# Shaping an antibody against MazF

An arginine sits on a strand of the target, next to an aspartate, so that an approaching binder meets opposite charges side by side. The target is the bacterial protein annotated as transcriptional modulator of MazE/toxin MazF, and the binder is an antibody Fv. All structures and outcomes here are computed, not measured.

Target sequence: MKRGDVVLAFYPFSSGIGGSRRPALVVQSDFYNDKLANVVIAQITTTAKNAHDRANIPISIGTPLGRQSGLLHDSVVSCINLATIHGGRIDRIIGCLSPDLMKSVDAGLRIALSL

Starting antibody: VH: QVQLQESGPGLVKPSETLSLTCTVSGGSISNWKDRWGWIRQPPGKGLEWIGSINSNLPPFYNPSLKSRVTISVDTSKNQFSLKMNSMTAADTAVYYCARDVMRRVPGRGRRLVRTFDYWGQGTLVTVSS VL: QSALTQPPSVSGAPGQRVAISCTGSSAVINGTDPVHWYQQLPRTAPKLLIYGNSDRPSGVPDRFSGSQSGTSASLVITGLQPEDEADYFCQSSYIDSTYYVFGTGTKVTVL

Computed backbone of the complex, before any changes:
Amino acid sequence: MKRGDVVLAFYPFSSGIGGSRRPALVVQSDFYNDKLANVVIAQITTTAKNAHDRANIPISIGTPLGRQSGLLHDSVVSCINLATIHGGRIDRIIGCLSPDLMKSVDAGLRIALSL
Amino acid sequence: QVQLQESGPGLVKPSETLSLTCTVSGGSISNWKDRWGWIRQPPGKGLEWIGSINSNLPPFYNPSLKSRVTISVDTSKNQFSLKMNSMTAADTAVYYCARDVMRRVPGRGRRLVRTFDYWGQGTLVTVSS
Amino acid sequence: QSALTQPPSVSGAPGQRVAISCTGSSAVINGTDPVHWYQQLPRTAPKLLIYGNSDRPSGVPDRFSGSQSGTSASLVITGLQPEDEADYFCQSSYIDSTYYVFGTGTKVTVL
Repeated sequence: MKRGDVVLAFYPFSSGIGGSRRPALVVQSDFYNDKLANVVIAQITTTAKNAHDRANIPISIGTPLGRQSGLLHDSVVSCINLATIHGGRIDRIIGCLSPDLMKSVDAGLRIALSL
Repeated sequence: QVQLQESGPGLVKPSETLSLTCTVSGGSISNWKDRWGWIRQPPGKGLEWIGSINSNLPPFYNPSLKSRVTISVDTSKNQFSLKMNSMTAADTAVYYCARDVMRRVPGRGRRLVRTFDYWGQGTLVTVSS
Repeated sequence: QSALTQPPSVSGAPGQRVAISCTGSSAVINGTDPVHWYQQLPRTAPKLLIYGNSDRPSGVPDRFSGSQSGTSASLVITGLQPEDEADYFCQSSYIDSTYYVFGTGTKVTVL
């Protein structure tokens, strides 16, 4: 796994009870990806209820760079919805985000975490 | 090179519990990146996935079988096991264990997919009164 | 019934081309969930033949090819040989899950 990979994984609900299998973005640094079994991910959704939130990064599959993600539908990276999951919960890597999209994700993460 | 071998009884009475073990050699079952699965094939019919497990994580099961299946790992013996309750004649099949590995797709950027790359020989389980 | 449907049988003479379809809904055949193919020779375990829709593991001859388009996948055997007589199964997973599904299976007969 590398930072910027789009994965299909099981990750917990914010309540701590249960979870679901969904696309997610690896946001953990590659230094820790090489060392740890656990990985920090950001949730990917198809619904953009707060689409104007700067911590929500749109992915359009209408462009070649957006299609590189492996997602089937226009989607949003929710930088406020972070989770640490065991890497064994990852079914597959379906693609990755472009460097330009990851710059946007970086900005969204800074906003979400006040950095 | 990884090898898998199923073991267990070839005959089970109706309503009893099937218990099978798969012994893994040439690789470690403790590798959290790999999954270990059970697949069955009734005589003359197709393949049915029963369930799979990573070491240290809860197993996941075919929803149609979930209520009567338990898959577990014994890392000290490098084995994983299948228990299936309430066996009937419809459960007569060859039972395979297999490794589910994440494999790179060449020339497709960052795409990794899962395949069943190594299979055991299979063991016939007959359910008969 | 399986969510992945294959023809029960296909046949061809040595040297001919045969194709095996694998059809489903977008829940099991789509751009994200790849289709894999397994060959099962008589009285043997299945063997991985094609993965990721179209890629061959080492040792699989190039007369075997796979493709996926829409909600359908295809395995093509060119230059059919007697040793290709076997059962062939496609395999995928449900979208956004770990639940695997195998196709109904196709017997290839070499005439």

That arginine is target R92, and its neighbor is D91. Antibody residues carry HC for the heavy chain or LC for the light chain, and are numbered sequentially along each chain, not by an antibody scheme. Each design is made from the best one so far, the parent, and compared with it.

## Design 1: HC M102G + LC G31R

HC M102 in CDR-H3 grazes target I90, D91 and R92, while LC G31 in CDR-L1 just reaches target L72. What happens when one side chain is removed and another added?

Result: Predicted binding is weaker, and the starting antibody remains the parent. No reliable pose emerges, so the contacts cannot show which substitution is responsible.

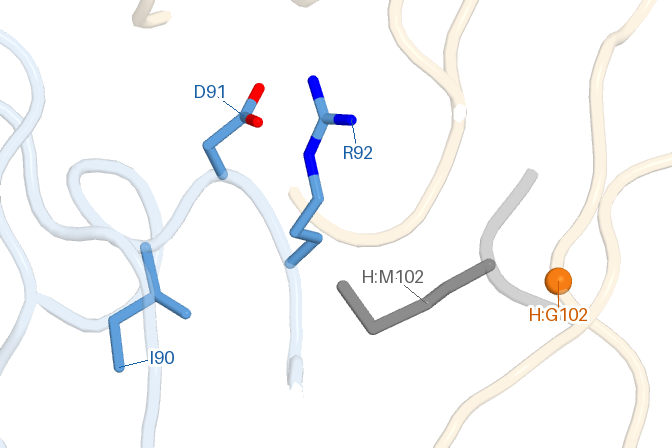
HC M102G is shown with the old side chain in gray, the new one in orange, and target I90, D91 and R92 in blue. In every panel, a dashed line is a polar contact in that particular model; the text follows the consensus of the predictions, so the two can differ.

## Design 2: HC W32T + HC R110Y

HC W32 in CDR-H1 rests against target A37, H86 and G87. HC R110 in CDR-H3 forms a salt bridge with target D5, touches K2 and C96, and shares a backbone hydrogen bond with G95. Can threonine and tyrosine take over?

Result: The pair makes predicted binding much weaker and is dropped. The pose is uncertain, but losing a broad ring, a charge pair or both could explain the decline.

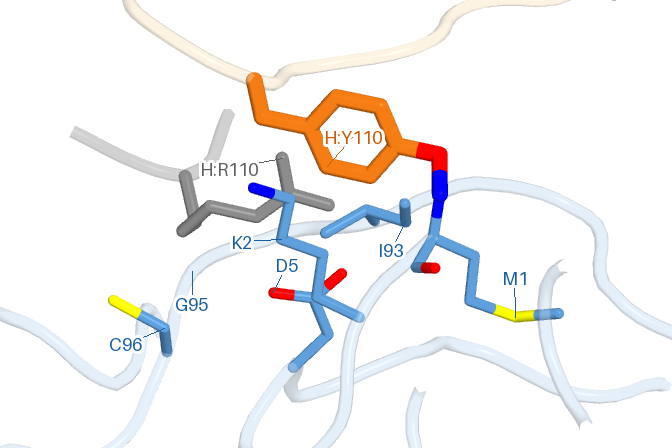
HC R110Y is shown with target K2, D5, G95 and C96.

## Design 3: HC R35K

HC R35 in CDR-H1 lies against target D91, forms a salt bridge with it, and hydrogen-bonds to the backbone of target G88. How does lysine compare?

Result: Predicted binding is about the same, and the parent stays. Lysine keeps the salt bridge but not the other contacts, and HC R114 loses its hydrogen bond to the target I90 backbone. Positive charge seems to be the main requirement here.

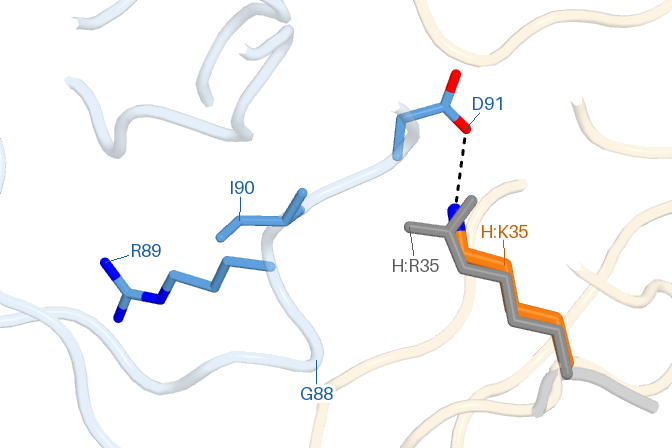
HC R35K appears beside target G88, R89, I90 and D91.

## Design 4: HC R35Q

The same arginine, the partner of target D91 and G88, becomes glutamine. What does a polar but neutral side chain do here?

Result: Predicted binding is far weaker, so arginine stays. The complex cannot be placed with confidence, but the contrast with lysine suggests that hydrogen bonding cannot replace a positive charge opposite target D91.

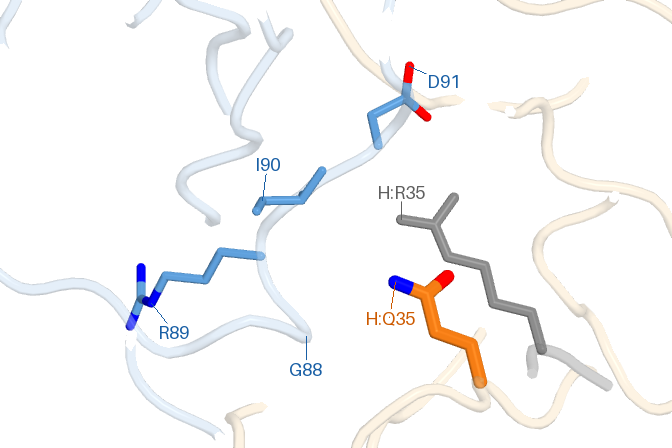
HC R35Q is drawn with target G88, R89, I90 and D91.

## Design 5: HC R35S + LC G31L

Serine replaces the arginine paired with target D91, and leucine replaces the glycine brushing target L72. How does trading charge for hydrophobic bulk fare?

Result: The design is set aside with weaker predicted binding and no dependable pose. Losing the salt bridge is again a plausible cause, though the leucine's effect cannot be separated.

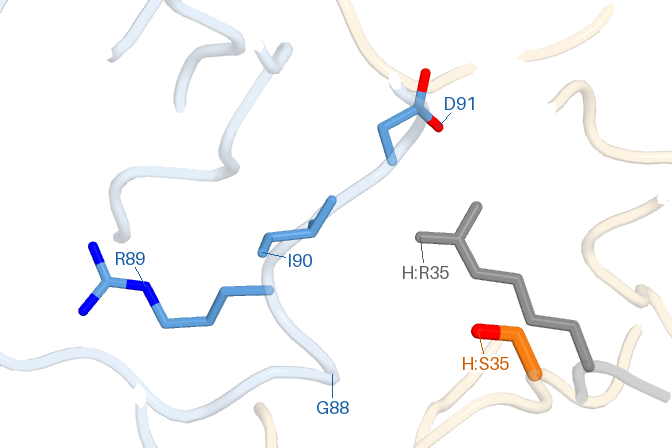
HC R35S is shown near target G88, R89, I90 and D91.

## Design 6: HC N54L + LC D33E

HC N54 in CDR-H2 sits against target G88, and LC D33 in CDR-L1 forms a salt bridge with target R92. What follows from making the first nonpolar and the second longer?

Result: Weaker predicted binding leaves the parent in place. Glutamate keeps the charge but may position it less well. Without a trustworthy pose, the leucine is an equally possible cause.

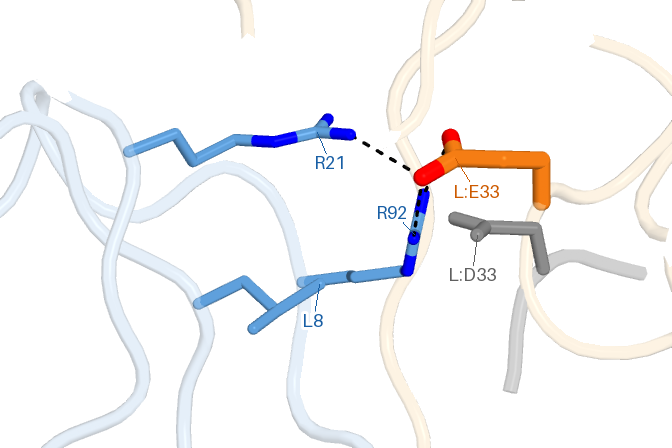
LC D33E appears with target L8, R21 and R92.

## Design 7: LC T98G

LC T98 in CDR-L3 makes only glancing contact with target R21 and D91. Does removing its side chain matter?

Result: Predicted binding is stronger, and this becomes the parent. Glycine still skims target R21. Elsewhere, hydrogen bonds from HC R35 to target G88 and from LC S93 to target R92 disappear, as does HC R114 packing against target D91. These contacts do not explain the gain; perhaps glycine lets the loop relax.

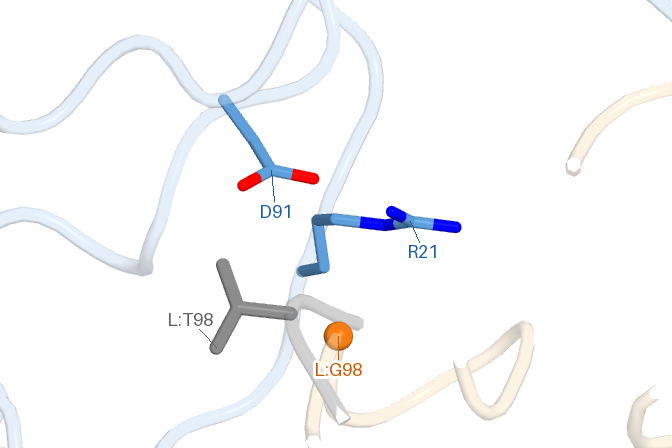
LC T98G is drawn beside target R21 and D91.

## Design 8: HC R110K + LC G98N

HC R110 pairs with target D5 and leans on K2 and C96, while LC G98 lies just within reach of target R21. What do lysine and asparagine bring?

Result: Together they give weaker predicted binding, and neither is kept. Lysine retains only the target K2 contact. Asparagine meets target F10, LC Y94 gains a backbone hydrogen bond to target R21, and the HC contacts lost in design 7 return. The missing salt bridge, the loss of glycine or both may outweigh these additions.

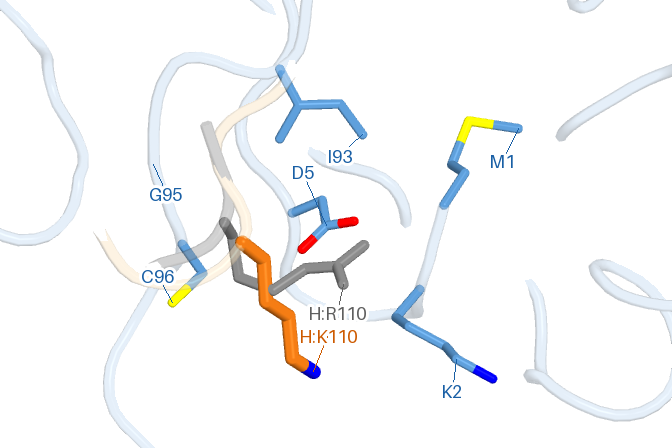
HC R110K is shown among target K2, D5, G95 and C96.

## Design 9: HC P58T

HC P58 in CDR-H2 lightly brushes target S15. What changes when threonine replaces its rigid ring?

Result: Predicted binding is essentially unchanged, and proline stays. Threonine finds no lasting target contact, although HC R114 gains a salt bridge with target D91. The position appears peripheral.

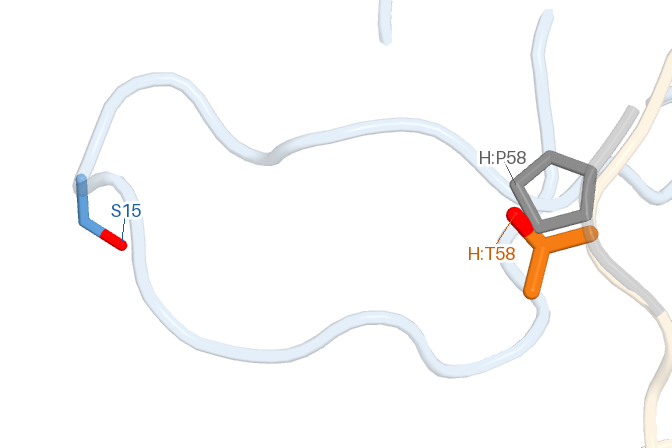
HC P58T appears next to target S15.

## Design 10: HC W32Y + LC Y99D

HC W32 covers target A37, H86 and G87, and LC Y99 in CDR-L3 grazes target G18 and G19. How do a smaller ring and a new acid fare?

Result: This pair becomes the parent, with stronger predicted binding. Tyrosine covers the same patch, while aspartate has no persistent target partner. HC R35 now packs against target D91 and HC F60 against target F10, as HC N56 leaves target H86. The interface may settle more favorably, but neither substitution can be credited alone.

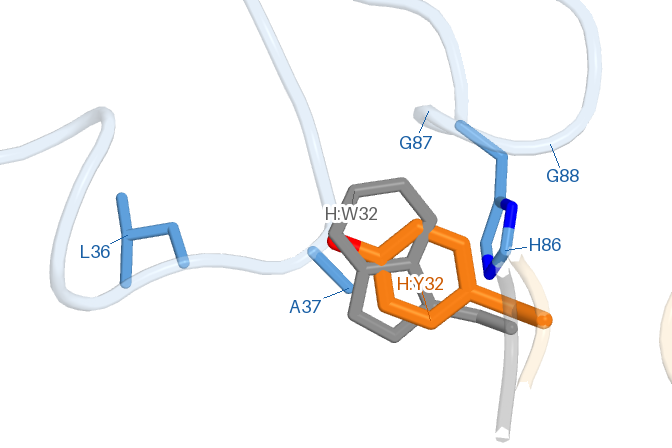
HC W32Y is drawn with target L36, A37, H86, G87 and G88.

## Design 11: HC R110G + LC D96E

HC R110 pairs with target D5, lies along K2, G95 and C96, and shares a backbone hydrogen bond with G95. LC D96 in CDR-L3 bonds backbone to backbone with target R21. What if the first loses its side chain and the second grows?

Result: Predicted binding weakens, so the parent stands. Glutamate preserves the backbone bond, whereas glycine scarcely reaches target I93. HC R111 gains contact with target I94, but HC R35 packing against target D91 and an LC T32 backbone bond to target R92 are lost. Removing the arginine is the likelier cause.

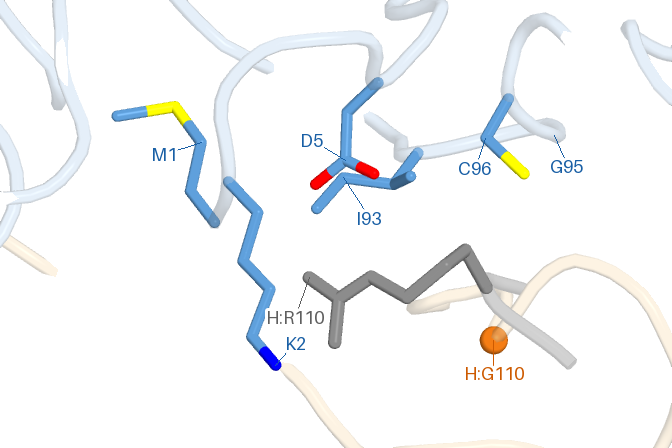
HC R110G is shown with target K2, D5, I93, G95 and C96.

## Design 12: HC L112T + LC G31K

HC L112 in CDR-H3 rests on target I93 and shares a backbone hydrogen bond with it. LC G31 only skims target L72. What do threonine and lysine do here?

Result: Predicted binding is much stronger, and both substitutions enter the parent. Threonine keeps the old contacts, bonds through its hydroxyl to the target I93 backbone, and bonds through its own backbone to target R92. Lysine lies against target L72, presumably using its hydrocarbon stem.

Nearby, HC M102 settles against target R92 and HC R111 against target I94, while HC R110 trades its target G95 backbone bond and C96 contact for packing against D5. A short hydroxyl side chain plausibly suits the exposed strand backbone, although the gain belongs to the pair.

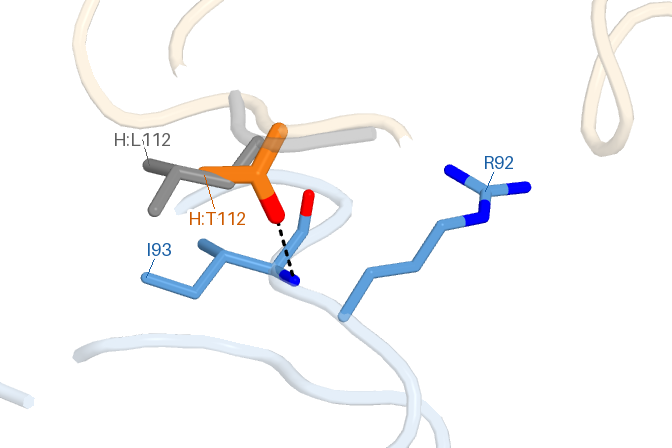
HC L112T appears alongside target R92 and I93.

## Design 13: HC N54S + LC D33R

HC N54 now just grazes target G88, while LC D33 forms salt bridges with target R21 and R92. What comes of shortening the first and reversing the charge of the second?

Result: Far weaker predicted binding rules out this pair. Neither new residue holds a target contact. HC P58 meets target G16, but HC L57 leaves target G88, HC F60 leaves target F10, and HC R35 approaches the like-charged target R21. Putting a positive charge where an acid joined the target arginines is probably the main cost.

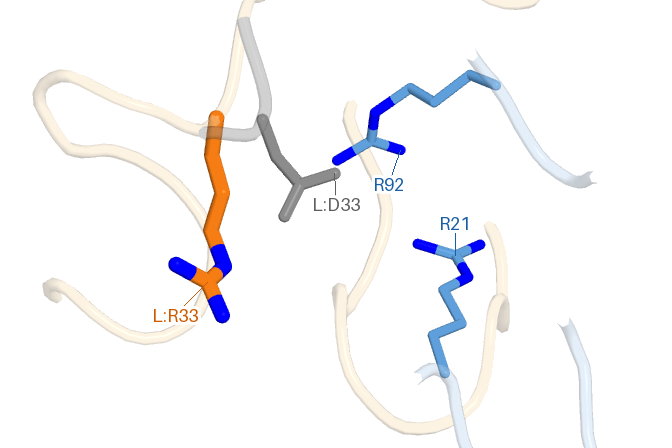
LC D33R is drawn with target R21 and R92.

## Design 14: HC T112K

HC T112 engages target R92 and I93 through its backbone, and I93 through its side chain as well. Can a long, charged side chain serve here?

Result: Lysine gives weaker predicted binding, so threonine stays. The packing and the bonds made by the antibody backbone survive, but the side-chain hydrogen bond to target I93 is gone. This lone substitution suggests that the hydroxyl matters.

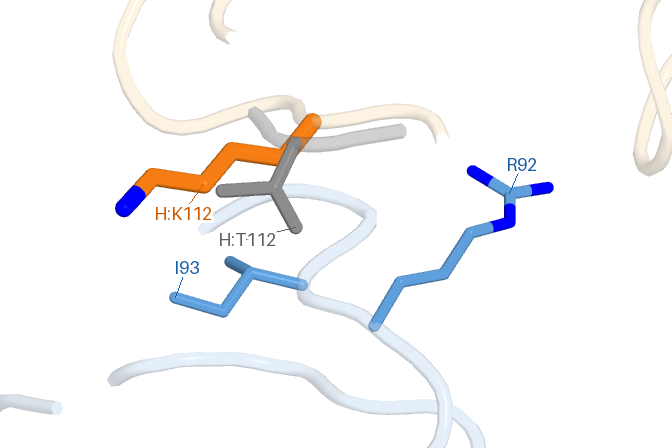
HC T112K is shown beside target R92 and I93.

## Design 15: HC Y32L + LC D96N

HC Y32 lies over target A37, H86 and G87, and LC D96 shares a backbone bond with target R21. What is the effect of removing the ring and the charge?

Result: Predicted binding holds about level, and the parent is retained. Leucine reaches target A37 and H86 but not G87, and asparagine keeps the backbone bond. HC R111 gains a hydrogen bond to the target I94 backbone and no longer crowds target R92. Neither ring nor charge seems essential, though opposing effects could cancel.

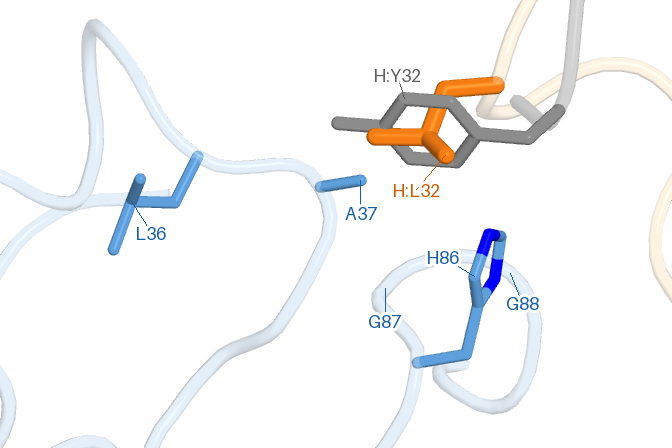
HC Y32L appears with target L36, A37, H86, G87 and G88.

## Design 16: HC L57W + HC T112V

HC L57 in CDR-H2 touches target H86 and G88, while HC T112 hydrogen-bonds with target R92 and I93. How do a large ring and a nonpolar counterpart of threonine compare?

Result: Predicted binding comes out weaker, and neither is adopted. Tryptophan contacts target H86 and R89. Valine packs against target R92 and I93 and keeps its backbone bonds, but has no hydroxyl. HC R111 gains a bond to the target I94 backbone, while HC F60 loses target F10. The missing hydroxyl fits the lysine result, though tryptophan may contribute.

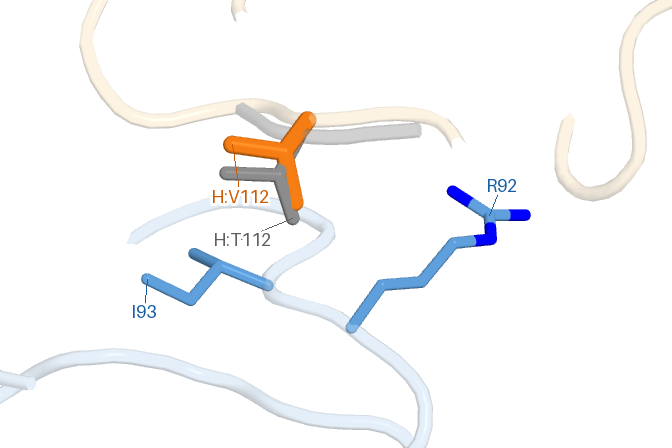
HC T112V is drawn next to target R92 and I93.

## The final antibody

Design 12 is the best overall, carrying HC W32Y + HC L112T + LC G31K + LC T98G + LC Y99D. Its predicted binding is far stronger than that of the starting antibody, and its interface is modelled with confidence.

Final sequence: VH: QVQLQESGPGLVKPSETLSLTCTVSGGSISNYKDRWGWIRQPPGKGLEWIGSINSNLPPFYNPSLKSRVTISVDTSKNQFSLKMNSMTAADTAVYYCARDVMRRVPGRGRRTVRTFDYWGQGTLVTVSS VL: QSALTQPPSVSGAPGQRVAISCTGSSAVINKTDPVHWYQQLPRTAPKLLIYGNSDRPSGVPDRFSGSQSGTSASLVITGLQPEDEADYFCQSSYIDSGDYVFGTGTKVTVL

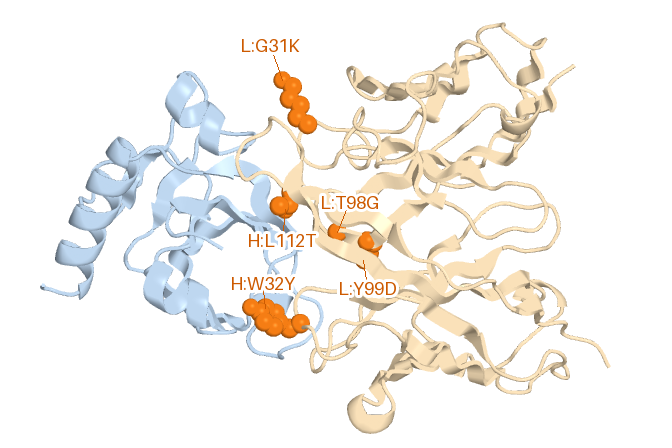
The whole final complex shows the target in pale blue and the antibody in pale orange, with side chains that differ from the start as orange spheres.

## What this target wants

The predictions favor matching charges around the target strand that carries D91 and R92. HC position 35 calls for arginine or lysine opposite target D91, and LC position 33 for aspartate opposite target R21 and R92. HC position 110 appears to prefer arginine for reaching target D5. The evidence for these last two comes only from paired substitutions.

At HC position 112, the predictions favor threonine, whose hydroxyl reaches the target I93 backbone. HC position 32 suits an aromatic or sizeable hydrophobic side chain over target A37 and H86, and LC position 98 suits glycine. In the final model, further support comes from HC R114 at target D91, HC L57 at target H86, HC F60 at target F10, LC K31 at target L72, and the CDR-L3 backbone at target R21.

The predictions argue against a neutral residue at HC position 35 and against losing the hydroxyl at HC position 112. With less certainty about the individual cause, they also disfavor a positive charge at LC position 33 and replacing HC R110, even with lysine.